# A nanobody against Microbulbifer methylated-DNA--[protein]-cysteine S-methyltransferase

Target sequence: MLFYQEFDTPVGQVIVAADQSSLAALCFASAIDQNRIEPSWQQHGTPLLLRCHEQLQQYFRRERREIDLPCRHVGTEFQKMVWRKLRDIPFGQTWTYGQLAHSLGRPESVRAVGQAIRANPLPIILPCHRVIGSDNSIKGHPGGAAVKESLLNFEAFGFG

Starting nanobody (VHH): EVQLVESGGGLVQPGGSLRLSCAASGFTFSLYVLSWVRQAPGKGLEWVSYISPNGAYTNYADSVKGRFTISRDNSKNTLYLQMNSLRAEDTASYYCARFIIPDKNGGVWGQGTLVTVSS

The target is a DNA repair methyltransferase. The site centres on its helical stretch from Ala146 to Phe157, which presents charged Glu149, polar Ser150 and Asn153, and aromatic Phe154 and Phe157. The starting binder's CDR2 also reaches target Asp8 to Pro10, while CDR3 extends toward Gly92 to Thr94 and the loop around Asn136.

All complexes described here are computer models, so both contacts and binding outcomes are predicted rather than measured. Numbering is sequential along each chain and follows no antibody scheme. Each variant is made from, and compared with, the best design so far, called the parent.

## The central helix and its margins

Binder Ser35, in CDR1, hydrogen-bonds to target Asn153. The Ser35→Thr variant shows no predicted gain or loss, so serine stays. Threonine keeps the bond and adds some packing against Asn153, which suggests that the hydroxyl common to both does the useful work.

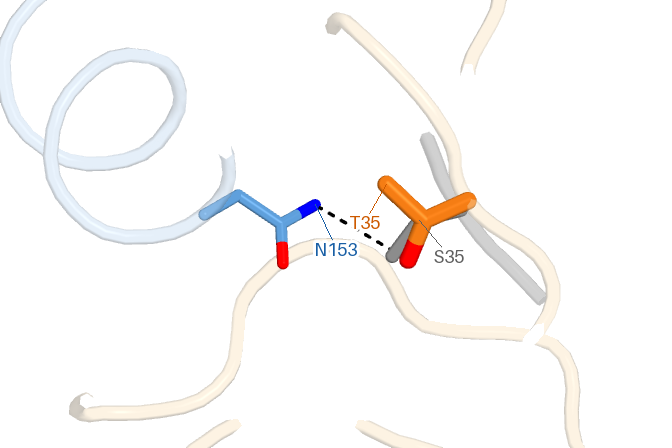
Ser35→Thr beside target Asn153, with the old side chain gray, the new one orange and target residues blue. In every panel, a dashed line is a polar contact in that particular model; the text follows the consensus of the predictions, so the two can differ.

Ala56→Gly edits a CDR2 residue with no steady target contact. The binder is predicted to bind as before, and the edit is not kept. Glycine makes no steady contact either. Elsewhere, binder Asn59 gains a hydrogen bond to the target Arg61 backbone, while binder Asp103 loses its bonds to Thr94.

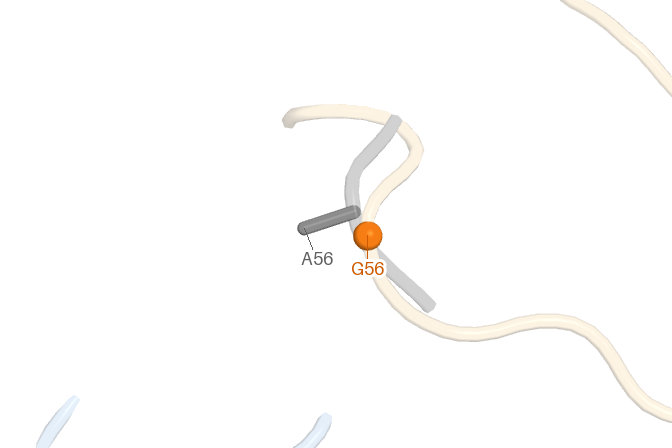
Ala56→Gly, with no target residue near enough to be drawn.

In CDR3, Ile100 rests against target Phe157. Ile100→Met yields a binder computed to be equivalent to the parent, which stands. Methionine meets the same ring, so one aliphatic side chain apparently substitutes for the other.

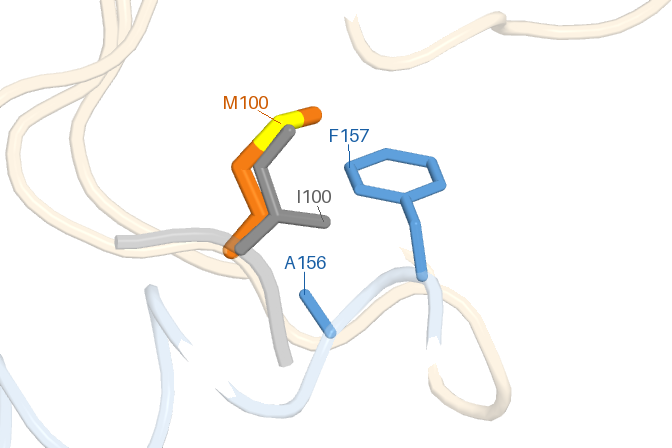
Ile100→Met with target Ala156 and Phe157.

Leu31→Phe enlarges a CDR1 residue that only grazes target Ala146. Predicted binding is on par with the parent's, and leucine stays. The ring gets no better hold on Ala146, probably because this position lies at the rim of the interface.

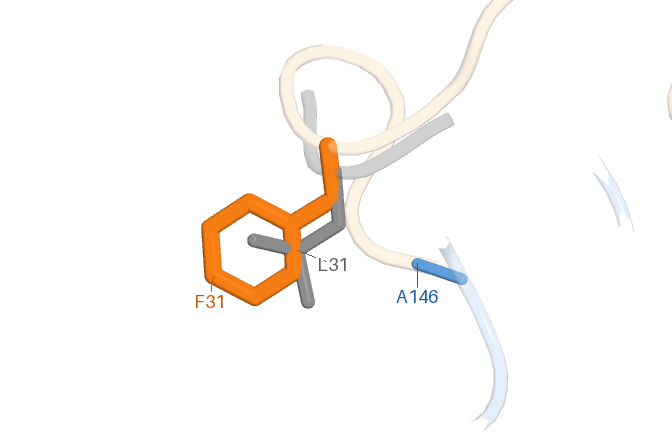
Leu31→Phe near target Ala146.

Binder Arg98, in CDR3, forms a salt bridge with target Glu149, and its backbone hydrogen-bonds to Asn153. Versus the parent, Arg98→Gly is predicted to be by far the weaker binder, and it is dropped. The variant cannot be placed reliably on the target, so its contacts are unknown. Loss of the charge pair and a more flexible loop are both plausible causes.

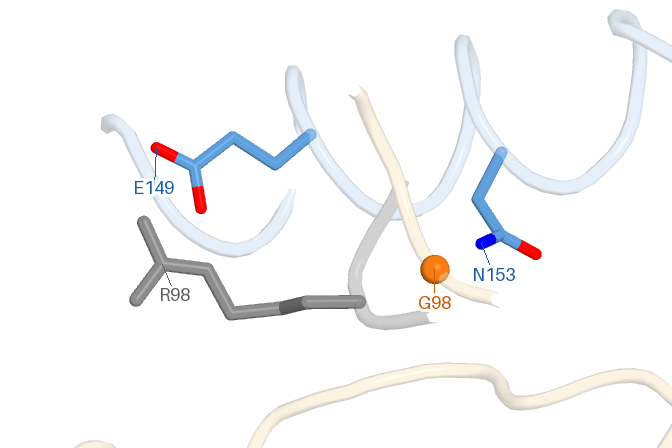
Arg98→Gly with target Glu149 and Asn153.

## The Pro10 patch and the CDR3 loop

Ser52→Val edits a small CDR2 residue lying against target Pro10. This variant is predicted to bind worse and is discarded. Valine still touches Pro10, but binder Tyr57 loses contact with target Thr9, so the branched side chain may be crowding its neighbour.

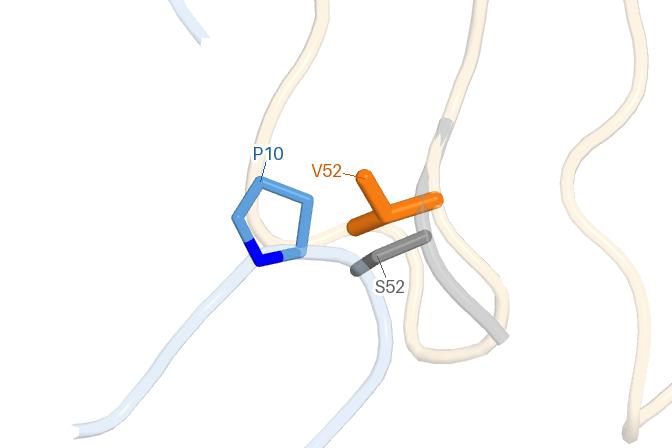
Ser52→Val against target Pro10.

Binder Gly106, in CDR3, just brushes target Asn136. With Gly106→Asp, the binder is expected to bind much as before, and the parent is unchanged. Aspartate hydrogen-bonds to Asn136, but binder Tyr32 leaves target Glu149 and the Arg98 backbone loses its bond to Asn153. The gain and losses may cancel.

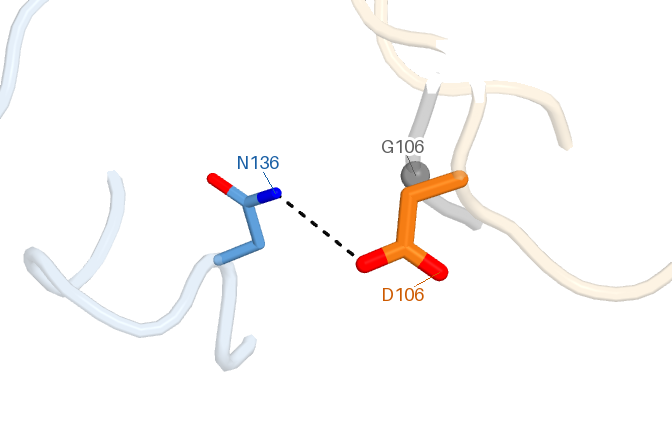
Gly106→Asp beside target Asn136.

Tyr57→Phe/Ile100→Phe changes two loops together. Binder Tyr57 lies across target Asp8, Thr9 and Pro10 and hydrogen-bonds to Asp8, while Ile100 touches target Phe157. The pair yields a tighter predicted binder and becomes the parent. Phe57 keeps the packing without the hydrogen bond, Phe100 reaches Ala156 as well as Phe157, and binder Asn59 bonds to the target Arg61 backbone. Broader nonpolar contact may explain the gain, but neither edit is tested alone, so neither can take the credit.

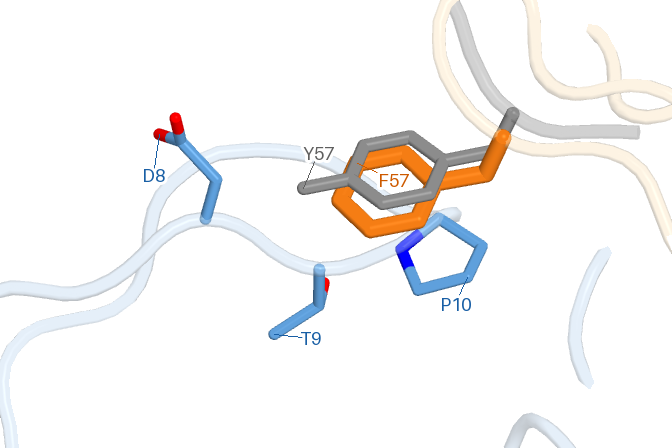
Tyr57→Phe with target Asp8, Thr9 and Pro10.

## CDR3 at Thr94 and the Asn136 loop

Asp103→Asn removes the charge from a binder residue that touches target Gln93 and hydrogen-bonds to the side chain and backbone of Thr94. Modelled binding is level with the parent's, and aspartate stays. Asparagine only skims Gly92 to Thr94, and binder Pro102 loses contact with target Ala156. Since the bonds vanish at no evident cost, this patch probably contributes little.

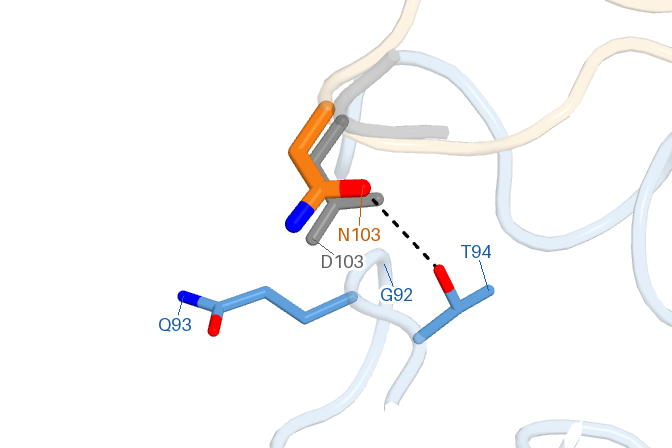
Asp103→Asn near target Gly92, Gln93 and Thr94.

Binder Phe99 sits against target Ile138, Glu149 and Asn153. Versus the parent, Phe99→Arg is predicted to be the stronger binder, and it is carried forward. Arginine still lies along Ile138 and Glu149 and adds a hydrogen bond to the Asn136 backbone. The backbone of binder Asn105 now bonds to Asn136 too, and Arg98 settles against Glu149, although binder residues 100 to 102 shed some packing. Arginine likely suits this spot because its long stem supplies packing while its tip donates a hydrogen bond.

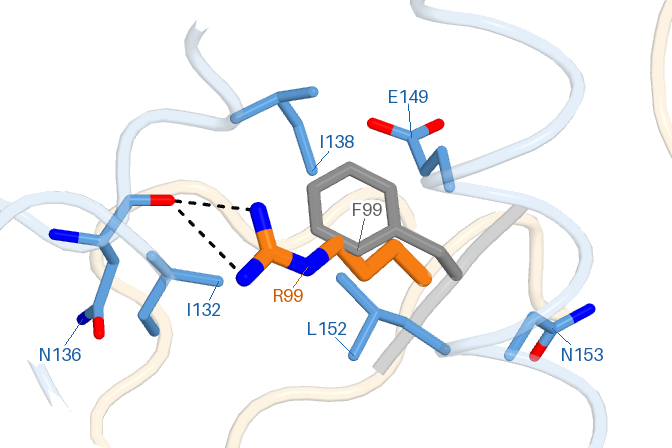
Phe99→Arg among target residues including Asn136, Ile138, Glu149 and Asn153.

Asn105→Tyr edits the CDR3 residue whose backbone now bonds to target Asn136. The variant is predicted to bind far worse and is dropped. Tyrosine hardly touches Asn136, and binder Arg99 loses its own bond there, forming a salt bridge with Glu149 instead. Neither that bridge nor regained packing by binder Phe100 and Ile101 compensates. The bulky ring probably disturbs the loop shape that holds Asn136.

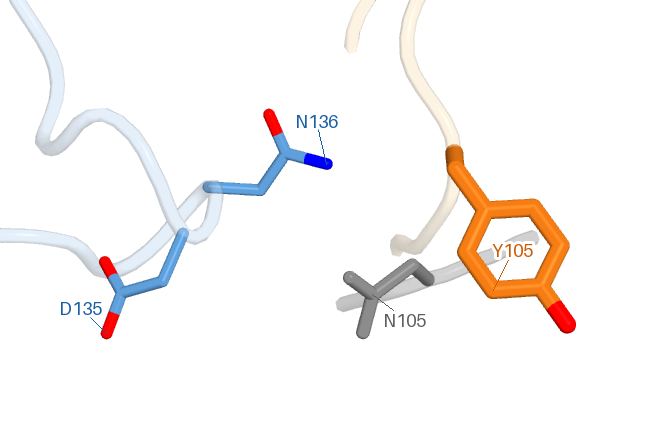
Asn105→Tyr with target Asp135 and Asn136.

## CDR1 at Ser150

Binder Val33 touches target Ser150, and its backbone hydrogen-bonds to Ser150 and Asn153. With Val33→Leu, the binder is predicted to bind more readily, and this variant becomes the parent. Leucine preserves the backbone bonds and extends its packing to Asn153 and Phe154. The longer nonpolar side chain seems to fill space along the helix that valine cannot reach.

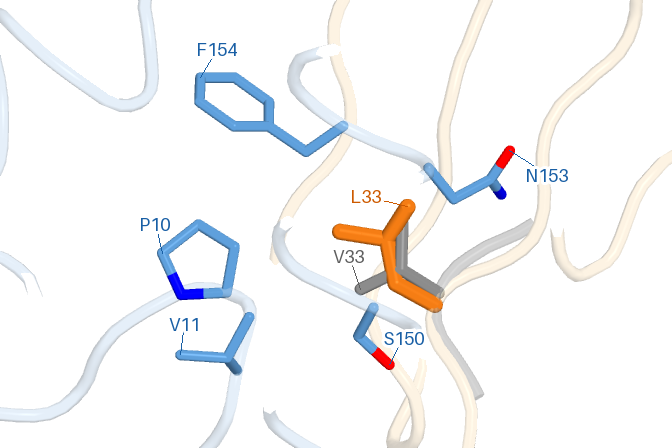
Val33→Leu with target Pro10, Val11, Ser150, Asn153 and Phe154.

## The base of CDR3

Arg99→Phe restores the starting residue, replacing the arginine that bonds to the target Asn136 backbone and lies along Ile138 and Glu149. It yields a looser predicted binder and is not kept. The ring also touches Leu152 and Asn153, but the hydrogen bonds from binder positions 99 and 105 to Asn136 disappear. Wider packing apparently cannot replace these polar links.

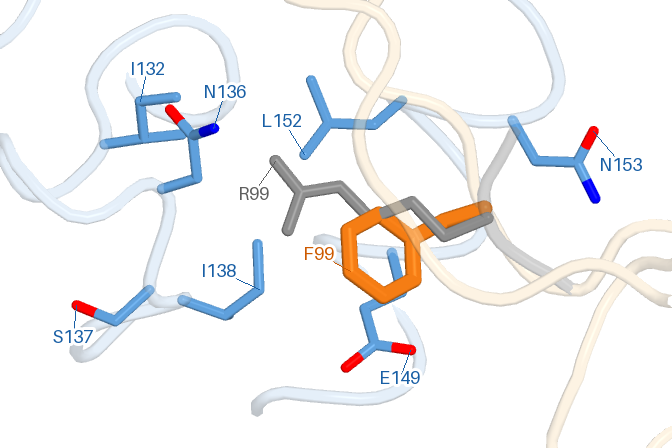
Arg99→Phe among target residues including Asn136, Ile138, Glu149 and Leu152.

Arg98→Gly is tried on the current parent, where Arg98 both leans on and pairs with target Glu149, and bonds to Asn153 through its backbone. Computed binding is weaker than the parent's, so arginine stays. This time contacts can be read: glycine scarcely reaches Asn153, binder Arg99 loses Asn136 and Ile138, and Phe100 loses Phe157. Arg98 thus appears to position its neighbours as well as supply a charge.

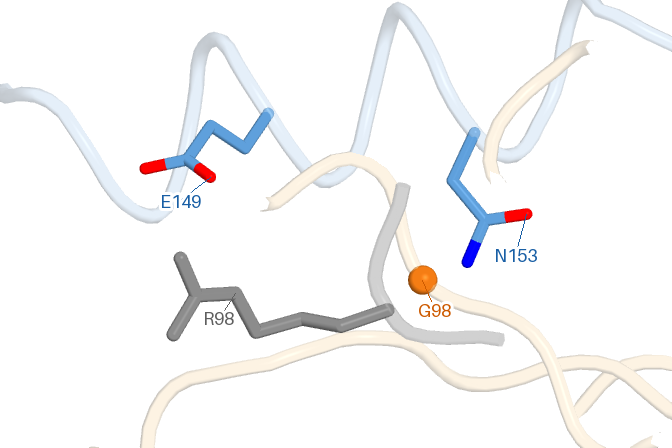
Arg98→Gly beside target Glu149 and Asn153.

Binder Ala97 hydrogen-bonds to target Asn153 through its backbone. Versus the parent, Ala97→Gly is predicted to be an equally good binder, and alanine is retained. The bond survives, as it needs no side chain, and binder Asn59 and Phe100 pick up contacts without evident benefit. The methyl group seems dispensable.

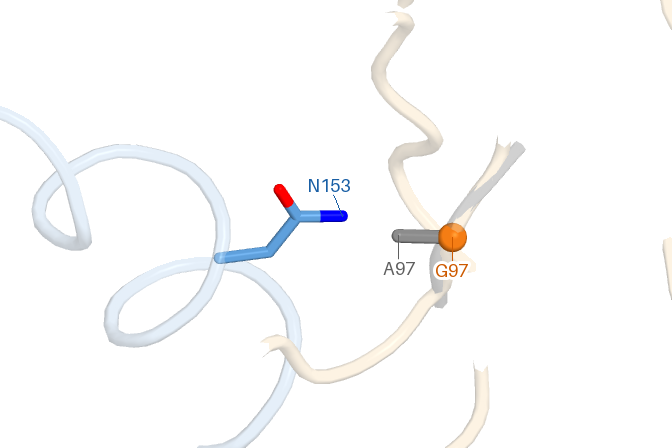
Ala97→Gly next to target Asn153.

Arg99→Tyr puts a hydroxyl-bearing ring in place of the binder arginine that spans target Asn136, Ile138 and Glu149. The variant is predicted to bind worse and is set aside. Tyrosine contacts Ile138, Glu149 and Asn153 but makes no bond to Asn136, and binder Asn105 loses its bond as well. The hydroxyl presumably lacks the reach or geometry of arginine's tip.

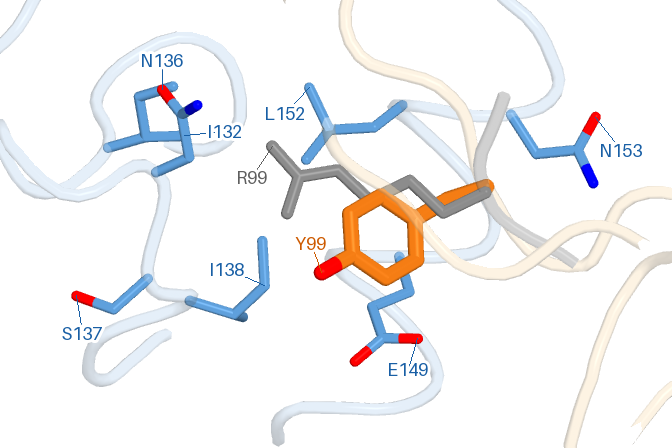
Arg99→Tyr among target residues including Asn136, Ile138, Glu149 and Asn153.

Arg99→Gly removes that same side chain from its place against target Asn136, Ile138 and Glu149. The binder is now predicted to bind far less readily, and the parent stands. Glycine only grazes Asn153, and the pose shifts: binder Leu33 loses Ser150 and Tyr32 loses Glu149, while binder Pro53 meets target Val11 and Gly12. The aromatic replacements at least keep the packing, which may be why they cost less.

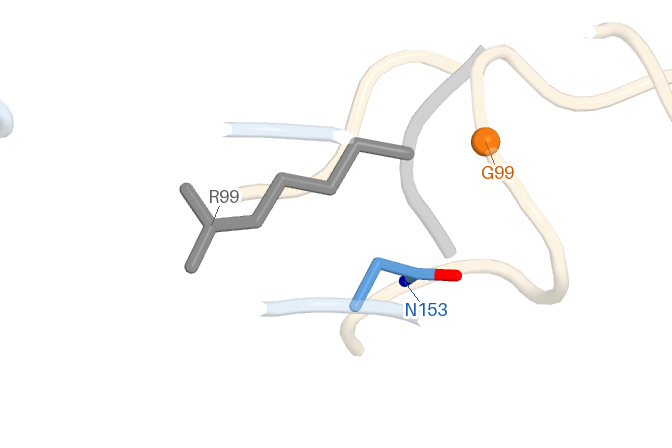
Arg99→Gly near target Asn153, with the old binder laid onto the new pose.

## CDR1 and CDR2 between Phe154 and Pro10

Leu33→Gln/Phe57→Trp edits two nonpolar binder residues. Leu33 lies against target Ser150, Asn153 and Phe154, and Phe57 covers Asp8 to Pro10. The pair yields a far looser predicted binder and is dropped. Glutamine holds Ser150 but loses the backbone bond to Asn153 and the packing against Asn153 and Phe154. Tryptophan keeps the old ring's contacts and adds target Gln57. A polar amide may fit poorly beside Phe154, but the larger ring could also contribute, and the effects cannot be separated.

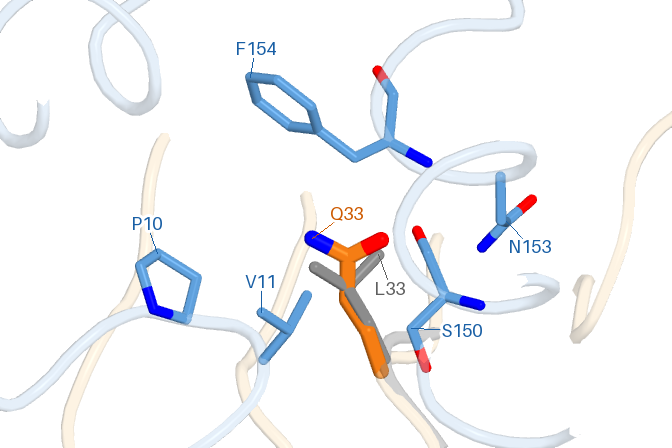
Leu33→Gln with target Pro10, Val11, Ser150, Asn153 and Phe154.

## The whole interface

The best design carries Val33→Leu/Tyr57→Phe/Phe99→Arg/Ile100→Phe. It is predicted to bind far better than the starting nanobody, and its interface is modelled with confidence.

Final sequence: EVQLVESGGGLVQPGGSLRLSCAASGFTFSLYLLSWVRQAPGKGLEWVSYISPNGAFTNYADSVKGRFTISRDNSKNTLYLQMNSLRAEDTASYYCARRFIPDKNGGVWGQGTLVTVSS

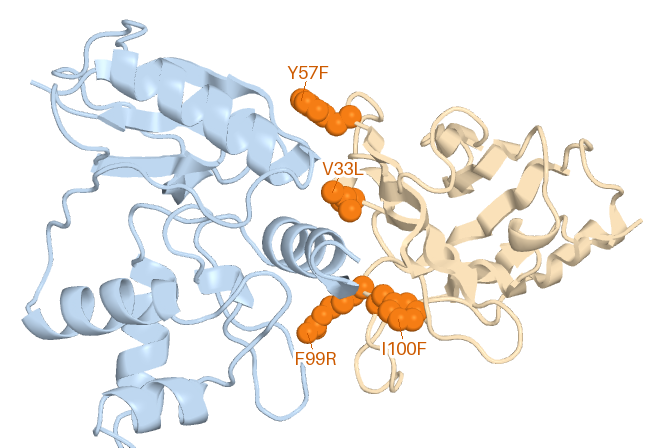
The final complex, with the target pale blue, the binder pale orange and side chains that differ from the start as orange spheres.

The predictions favor a binder that grips the target's Ala146 to Phe157 helix and the adjacent Asn136 loop together. In CDR3, that means arginine at 98 to pair with target Glu149, arginine at 99 to reach the Asn136 backbone, and Asn105 retained beside that loop. In CDR1, they favor leucine at 33, reaching target Phe154, while either serine or threonine serves at 35. Phenylalanines at binder positions 57 and 100 are favored as a pair, facing target Pro10 and Phe157 respectively.

They disfavor glycine at binder position 98 or 99, phenylalanine or tyrosine at 99, tyrosine at 105, valine at 52, and Gln33 combined with Trp57. The edits tried at 31, 56, 97, 103 and 106 make little predicted difference. Added contacts appear to help only when the main links to the helix and the Asn136 loop stay intact.